The target was histidinol-phosphate aminotransferase.

Target sequence: MSEKLWRKNLINIEPYVAGEQPKNENIIKLNANENPYPPAAGVQDVLRRKDIFDLKKYPSADAVPLKAALAERYGLAPENVFCGNGSDDVLATAFRAFFNSDKPVFYPDITYSFYPVWCELLKIPYETKPVDCDFLINVKDFYPENGGVVIPNPNAPTAIGVGKDFIIDLLEHNRDVIVIIDEAYVDFGRYSCVELIREYDNLIVTQTFSKSRSLAGMRIGMAFAQPELISYMQAVKDSYNSYPLDQLAIETAIASLNDEKYFRDTVEKIKATRDRSAKAFRDMGFKVTDSETNFLFVSHPTIPAEEIFAYTREKGIFIRYFKKPVIDKWLRITIGTDEQMDKLIDAVKECIENR

Starting binder sequence: GMSPWEEFEDYDDEERYILLGILLEFVLNGEPLSAEYRDVLRRFLESRRRGRNDNFEDPEVLADFEAFFGVDPDEMLARLDAQDAAD

Here is the predicted structure of the unmutated complex.
């Protein structure tokens, strides 16, 4: 599988031309939490220089340059960093490495859809812990003896984050097992627990370039932990037939990290659009959770979520509807540009008015 | 609950990408899949063997998936058939 790099380049990003948009972009995609802004200019420069990369050379076996760049950004050592092919690869590697007891792994009942998939595929016993009527996680539900803990912060699809005191309480009551904090959306929120890895030898924090840095197509994820945990994750990844992190992914990730201003500016634009859109949905009568992500989680008290989903889809606007009975009255809505959100809000208003 | 296929139908394209990638890696590593997860992967592979895109809403996502994984539907289907026979 190691020869895939040049094929990604054949699909290729068209050169960005300021002020021009392809006419085939009639669809507004707000259903997969994609970042509406392009990657940083330095990333685009790397992609234009793809002929300079020697594709006959093997990528770094453990992504040494990227680990160094991430370590520098977070005030850590490279030994604190694991890199993988997206956060799904990183999480699966951690599950394989650390969730091998006969005791159940605990995670919230309304959360990221893939935790039970990995548990089922890897034959890991698990037990979900209920969120309350406001979708809040109760830390005390994680105190009983278990085989490990996984909590996304902020949580998906609910968009709600927890703070430092919650995470410390969780870690203190789970010292004999690994606690994974899945920070896929952290850059849109208020708190990251990466700093706690210095104090807690049972903490793994996972993050991704997919959401805040607009690099979903490059499949770049990472974990932060004390060096012993990272060494076990690396050993597990090396023992399985998985895809290596390629040189283009490494170089684009580093280029993204080198443009802190662009990163912060686009994150702040998304947060501003989120807050304005949340108000607009509340003004239309929706319940809206307090989001620390790049999406909203909303429910109308009288109009079925499926009806809103169908109406907006007919208008070419794609949002996320869940068939699961627990949340089938809710919609998850990715934050796009102000223009995209305005079009969605207008369509939702029409749907409400036509009843 | 929902079966793996029912959940897959409820997924967005990113979730479909992730699940199919995981299932392909299990097959390539010789790790067993349950019959229900084999069914999900089989439906995707059969669609692709016929040159169809029945599983991704955005054809660009399918193209990115195949560029990354280099899927050979006939080879993967043969491996799934071997797992079916072992059950």

All structures and binding outcomes here were computed, and none came from an experiment.

## Step 1: E14M/I18R

With E14M/I18R, the binder was predicted to bind far less tightly than its parent, the starting design. In the parent's helix 2, Glu14 formed a salt bridge with target Lys211, and Ile18 lay against target Asp88 and Phe114. The variant could not be placed reliably on the target and was dropped. Losing the salt bridge or putting a charge beside the aromatic ring may have been responsible, but the two replacements were not tried separately.

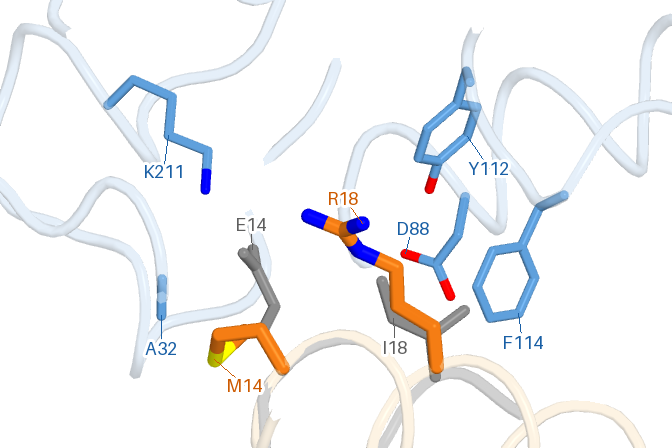
E14M/I18R laid onto the parent's pose, with old side chains gray, new ones orange and target residues, including Asp88, Phe114 and Lys211, blue. Dashes in these pictures mark polar contacts in a single prediction; only those that persist from model to model count as bonds in the text.

## Step 2: E25L

The prediction for E25L was that recognition of the target would deteriorate sharply. Glu25, in binder helix 2, had rested against target Tyr243. Although leucine can suit an aromatic neighbor, no convincing complex emerged, suggesting that the carboxylate mattered. The parent was kept.

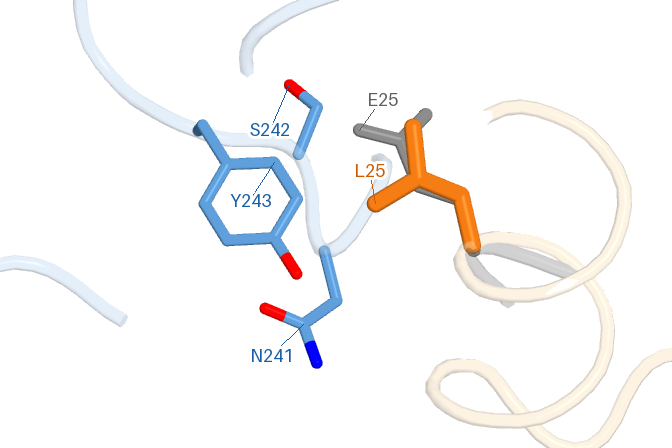
E25L overlaid on the parent's pose, near target Asn241, Ser242 and Tyr243.

## Step 3: F69D

Compared with the parent, F69D produced much looser predicted binding. Phe69, in binder helix 4, had also touched target Tyr243, and the variant had no dependable binding mode. A short, charged aspartate probably could not replace the ring's nonpolar packing. The replacement was discarded.

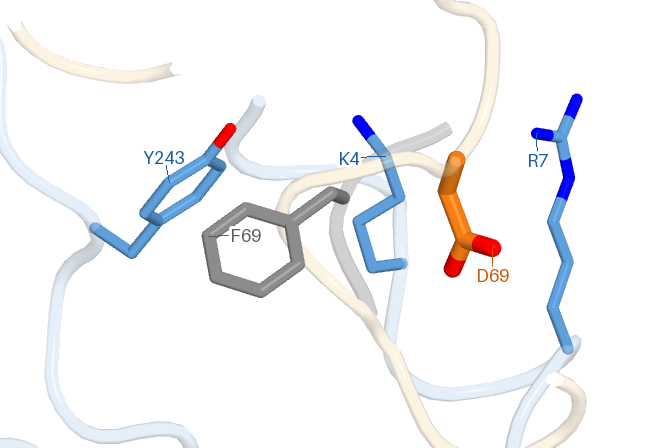
F69D overlaid on the parent's pose, near target Lys4, Arg7 and Tyr243.

## Step 4: D12A

In modelled binding, the D12A variant was severely impaired. Asp12, in the loop between binder helices 1 and 2, had contacted target Ala32 and formed salt bridges with target Arg320 and Arg332. Alanine cannot pair with either arginine, which likely explained why no reliable pose was found. Asp12 stayed.

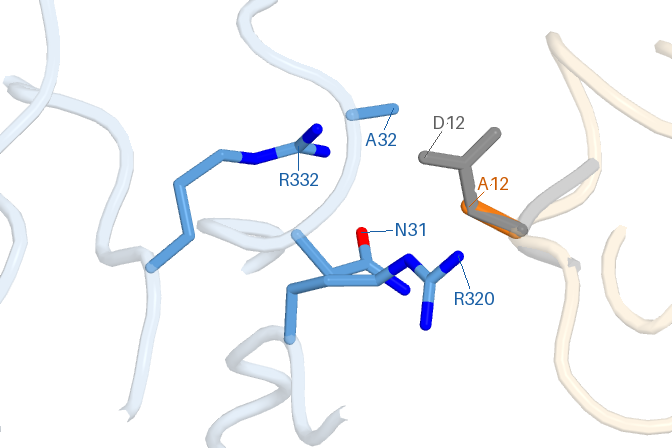
D12A overlaid on the parent's pose, near target Ala32, Arg320 and Arg332.

## Step 5: A67R

The binder with A67R was a stronger predicted hit than the parent. Ala67, in binder helix 4, had only grazed target Lys8, and the arginine merely brushed target Trp6, so the contacts did not explain the gain. This variant became the parent.

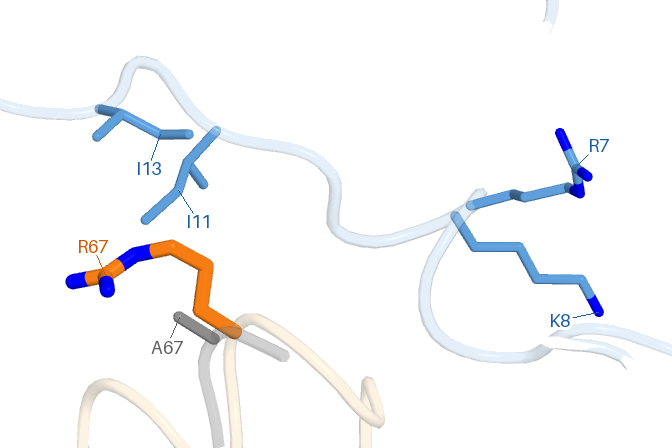
A67R with target Arg7, Lys8, Ile11 and Ile13.

## Step 6: Y11F

For Y11F, computed binding showed essentially no change. Binder loop residue Tyr11 had leaned on target Phe114, while phenylalanine touched both that residue and target Ser113. The ring seemed sufficient without its hydroxyl, but the parent was retained.

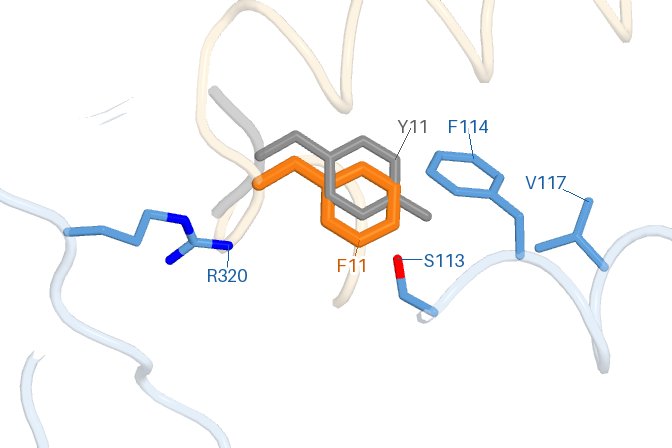
Y11F with target Ser113, Phe114, Val117 and Arg320.

## Step 7: F68R

With F68R, the binder was predicted to hold the target less tightly. Phe68, in binder helix 4, had packed against target Asn85 and Tyr243. The arginine instead lay against target Arg219, the pose shifted, and binder Phe69 also lost its contact with Tyr243. Lost aromatic packing and repulsion between positive charges were both plausible costs. The parent stood.

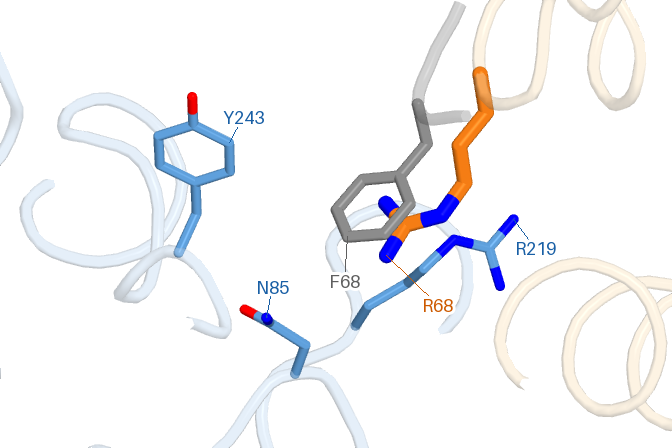
F68R with target Asn85, Arg219 and Tyr243.

## Step 8: E25R

Recognition of the target was expected to deteriorate greatly with E25R. In this parent, binder Glu25 only skimmed target Tyr240 and Asn241, yet the variant had no credible pose and was rejected. Such light contacts did not account for the loss, though the similar result with leucine pointed to a need for the acidic side chain.

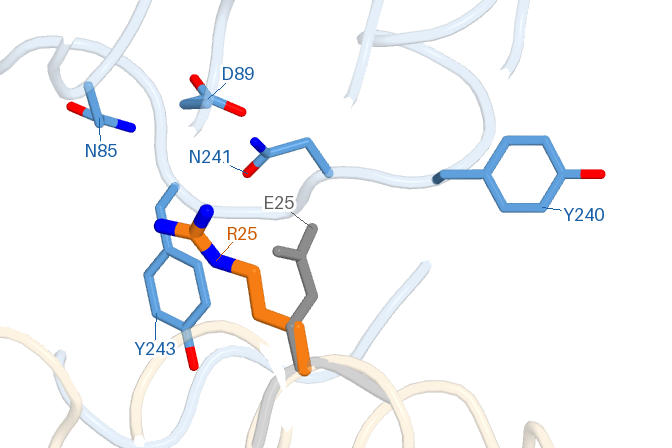
E25R overlaid on the parent's pose, near target Tyr240, Asn241 and Tyr243.

## Step 9: D10E

Relative to the parent, D10E gave far looser modelled binding. Asp10, in binder helix 1, had made a backbone hydrogen bond and a salt bridge to target Arg320. It also lay against target Lys323 and hydrogen-bonded to its backbone. Glutamate kept the charge but left the binder's placement uncertain, perhaps because the extra methylene spoiled this close geometry. Asp10 was retained.

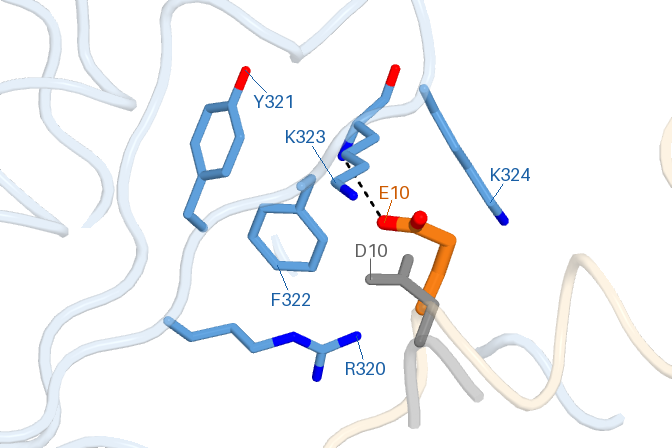
D10E with target Arg320, Phe322, Lys323 and Lys324.

## Step 10: E7R

In predicted binding, the E7R variant was improved. Glu7, in binder helix 1, had hardly reached target Lys324, whereas arginine met target Pro116 and formed a salt bridge with target Glu120. The pose moved, and binder Tyr37 gained packing against Glu120 too.

Binder Asp10 lost its salt bridge to target Arg320, while binder Phe26 and Phe68 lost contact with target Leu122 and Asn85, respectively. The new interactions apparently outweighed these losses, and E7R joined A67R in the parent.

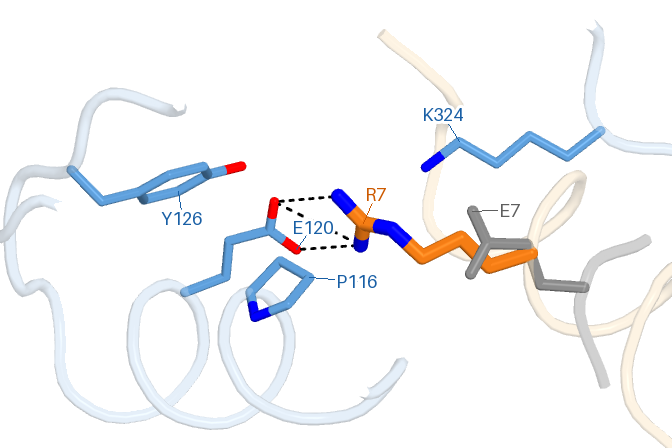
E7R with target Pro116, Glu120 and Lys324.

## Step 11: Y11F/F68R

The binder with Y11F/F68R was computed to be a stronger hit than the parent. Binder Phe11 again added target Ser113 to the contact with target Phe114, and binder Arg68 again sat near the like charge of target Arg219.

Singly, on an earlier parent, these replacements had been neutral and harmful, respectively. By now, however, binder Phe68 had no consistent target contact, so removing it may have cost less. Neither replacement could be credited alone, and both were carried forward.

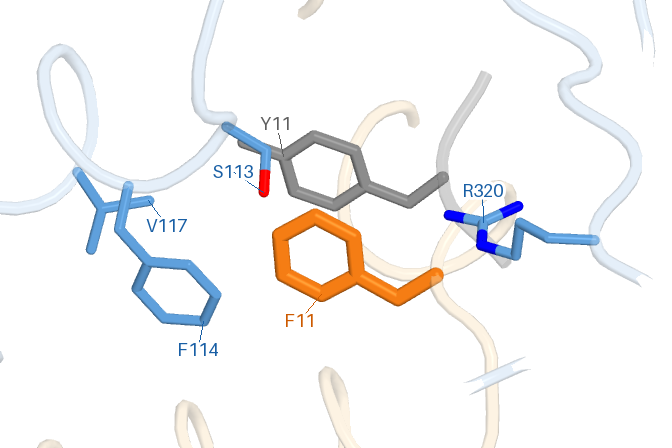
Y11F in the double variant, with target Ser113, Phe114, Val117 and Arg320.

## Step 12: N29Q/Y37L

For N29Q/Y37L, the computed change in binding was a large decrease. Binder Asn29 had no stable partner on the target, but Tyr37, in binder helix 3, had covered target Val117, Glu120 and Leu121 and hydrogen-bonded to Glu120. The variant lacked a trustworthy pose and was set aside. Losing the tyrosine's ring and hydroxyl was the likelier cause, although N29Q could not be excluded.

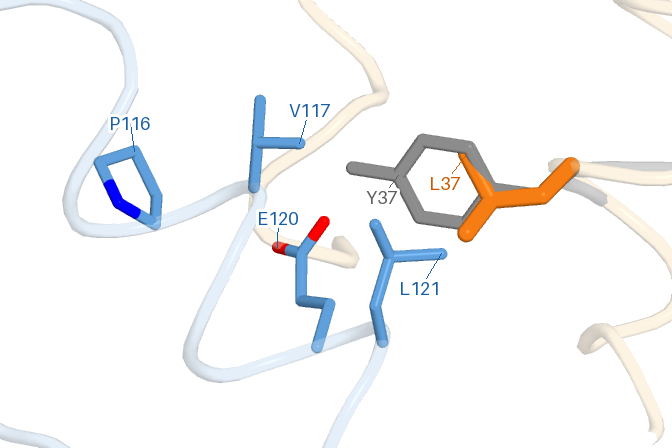
Y37L overlaid on the parent's pose, near target Val117, Glu120 and Leu121.

## Step 13: R7F

With R7F, the binder was predicted to bind much less tightly. Binder Arg7 had stretched along target Pro116 and Val117 and paired with target Glu120. Phenylalanine made no lasting contact, and the pose shifted. As with E7R, the result suggested that a long, positive side chain suited this position. The parent was kept.

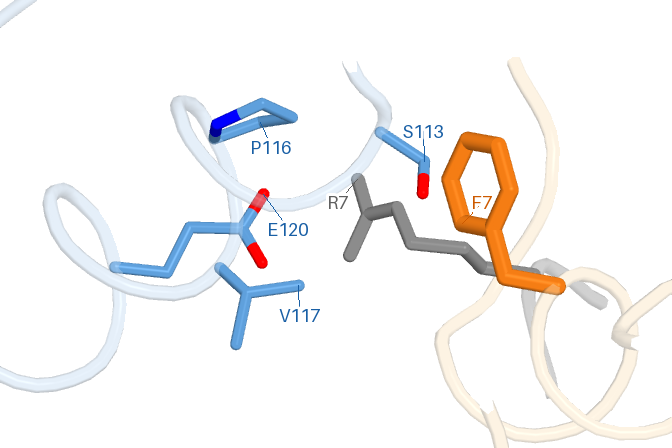
R7F with target Pro116, Val117 and Glu120.

## Final design

The best design carried E7R/Y11F/A67R/F68R. It had a confidently modelled interface and was predicted to bind far better than the start.

Final binder sequence: GMSPWERFEDFDDEERYILLGILLEFVLNGEPLSAEYRDVLRRFLESRRRGRNDNFEDPEVLADFERRFGVDPDEMLARLDAQDAAD

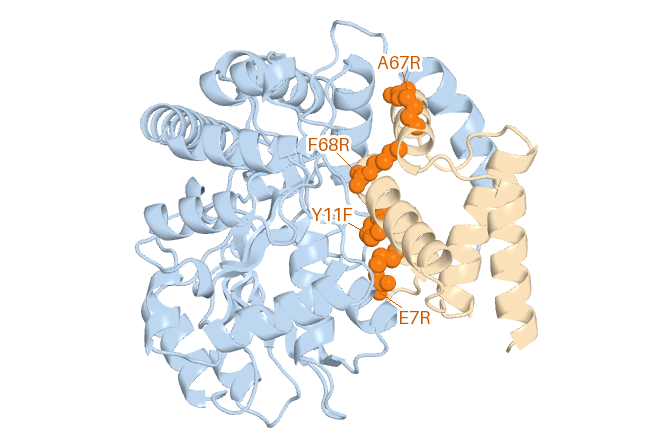
The whole final complex, with the target pale blue, the binder pale orange and side chains that differ from the start as orange spheres.

## What the predictions favored

The predictions favored a hydrophobic binder face over target Phe114, Trp118 and Leu121, supplied by Ile18, Leu19, Ile22, Leu23, Phe26 and an aromatic ring at position 11. Beside it, target Glu120 was best served by arginine at binder position 7 and tyrosine at 37.

Target Arg320 drew an acidic cluster from the binder: a short aspartate at 10 for hydrogen bonds along that target loop, and Asp12 and Glu15 for salt bridges. Binder Glu31 and Glu57 paired with target Arg96 and Arg313, respectively, but were never varied.

In the binder, the predictions argued against lengthening Asp10, removing the charge of Asp12 or Arg7, and making either E14M/I18R or N29Q/Y37L. They also disfavored leucine or arginine at 25 and aspartate at 69, although neither position held a steady target contact in the final complex. Arginine at 68 was accepted only alongside Y11F, once Phe68 had lost its contacts, so it was not a general preference of this target.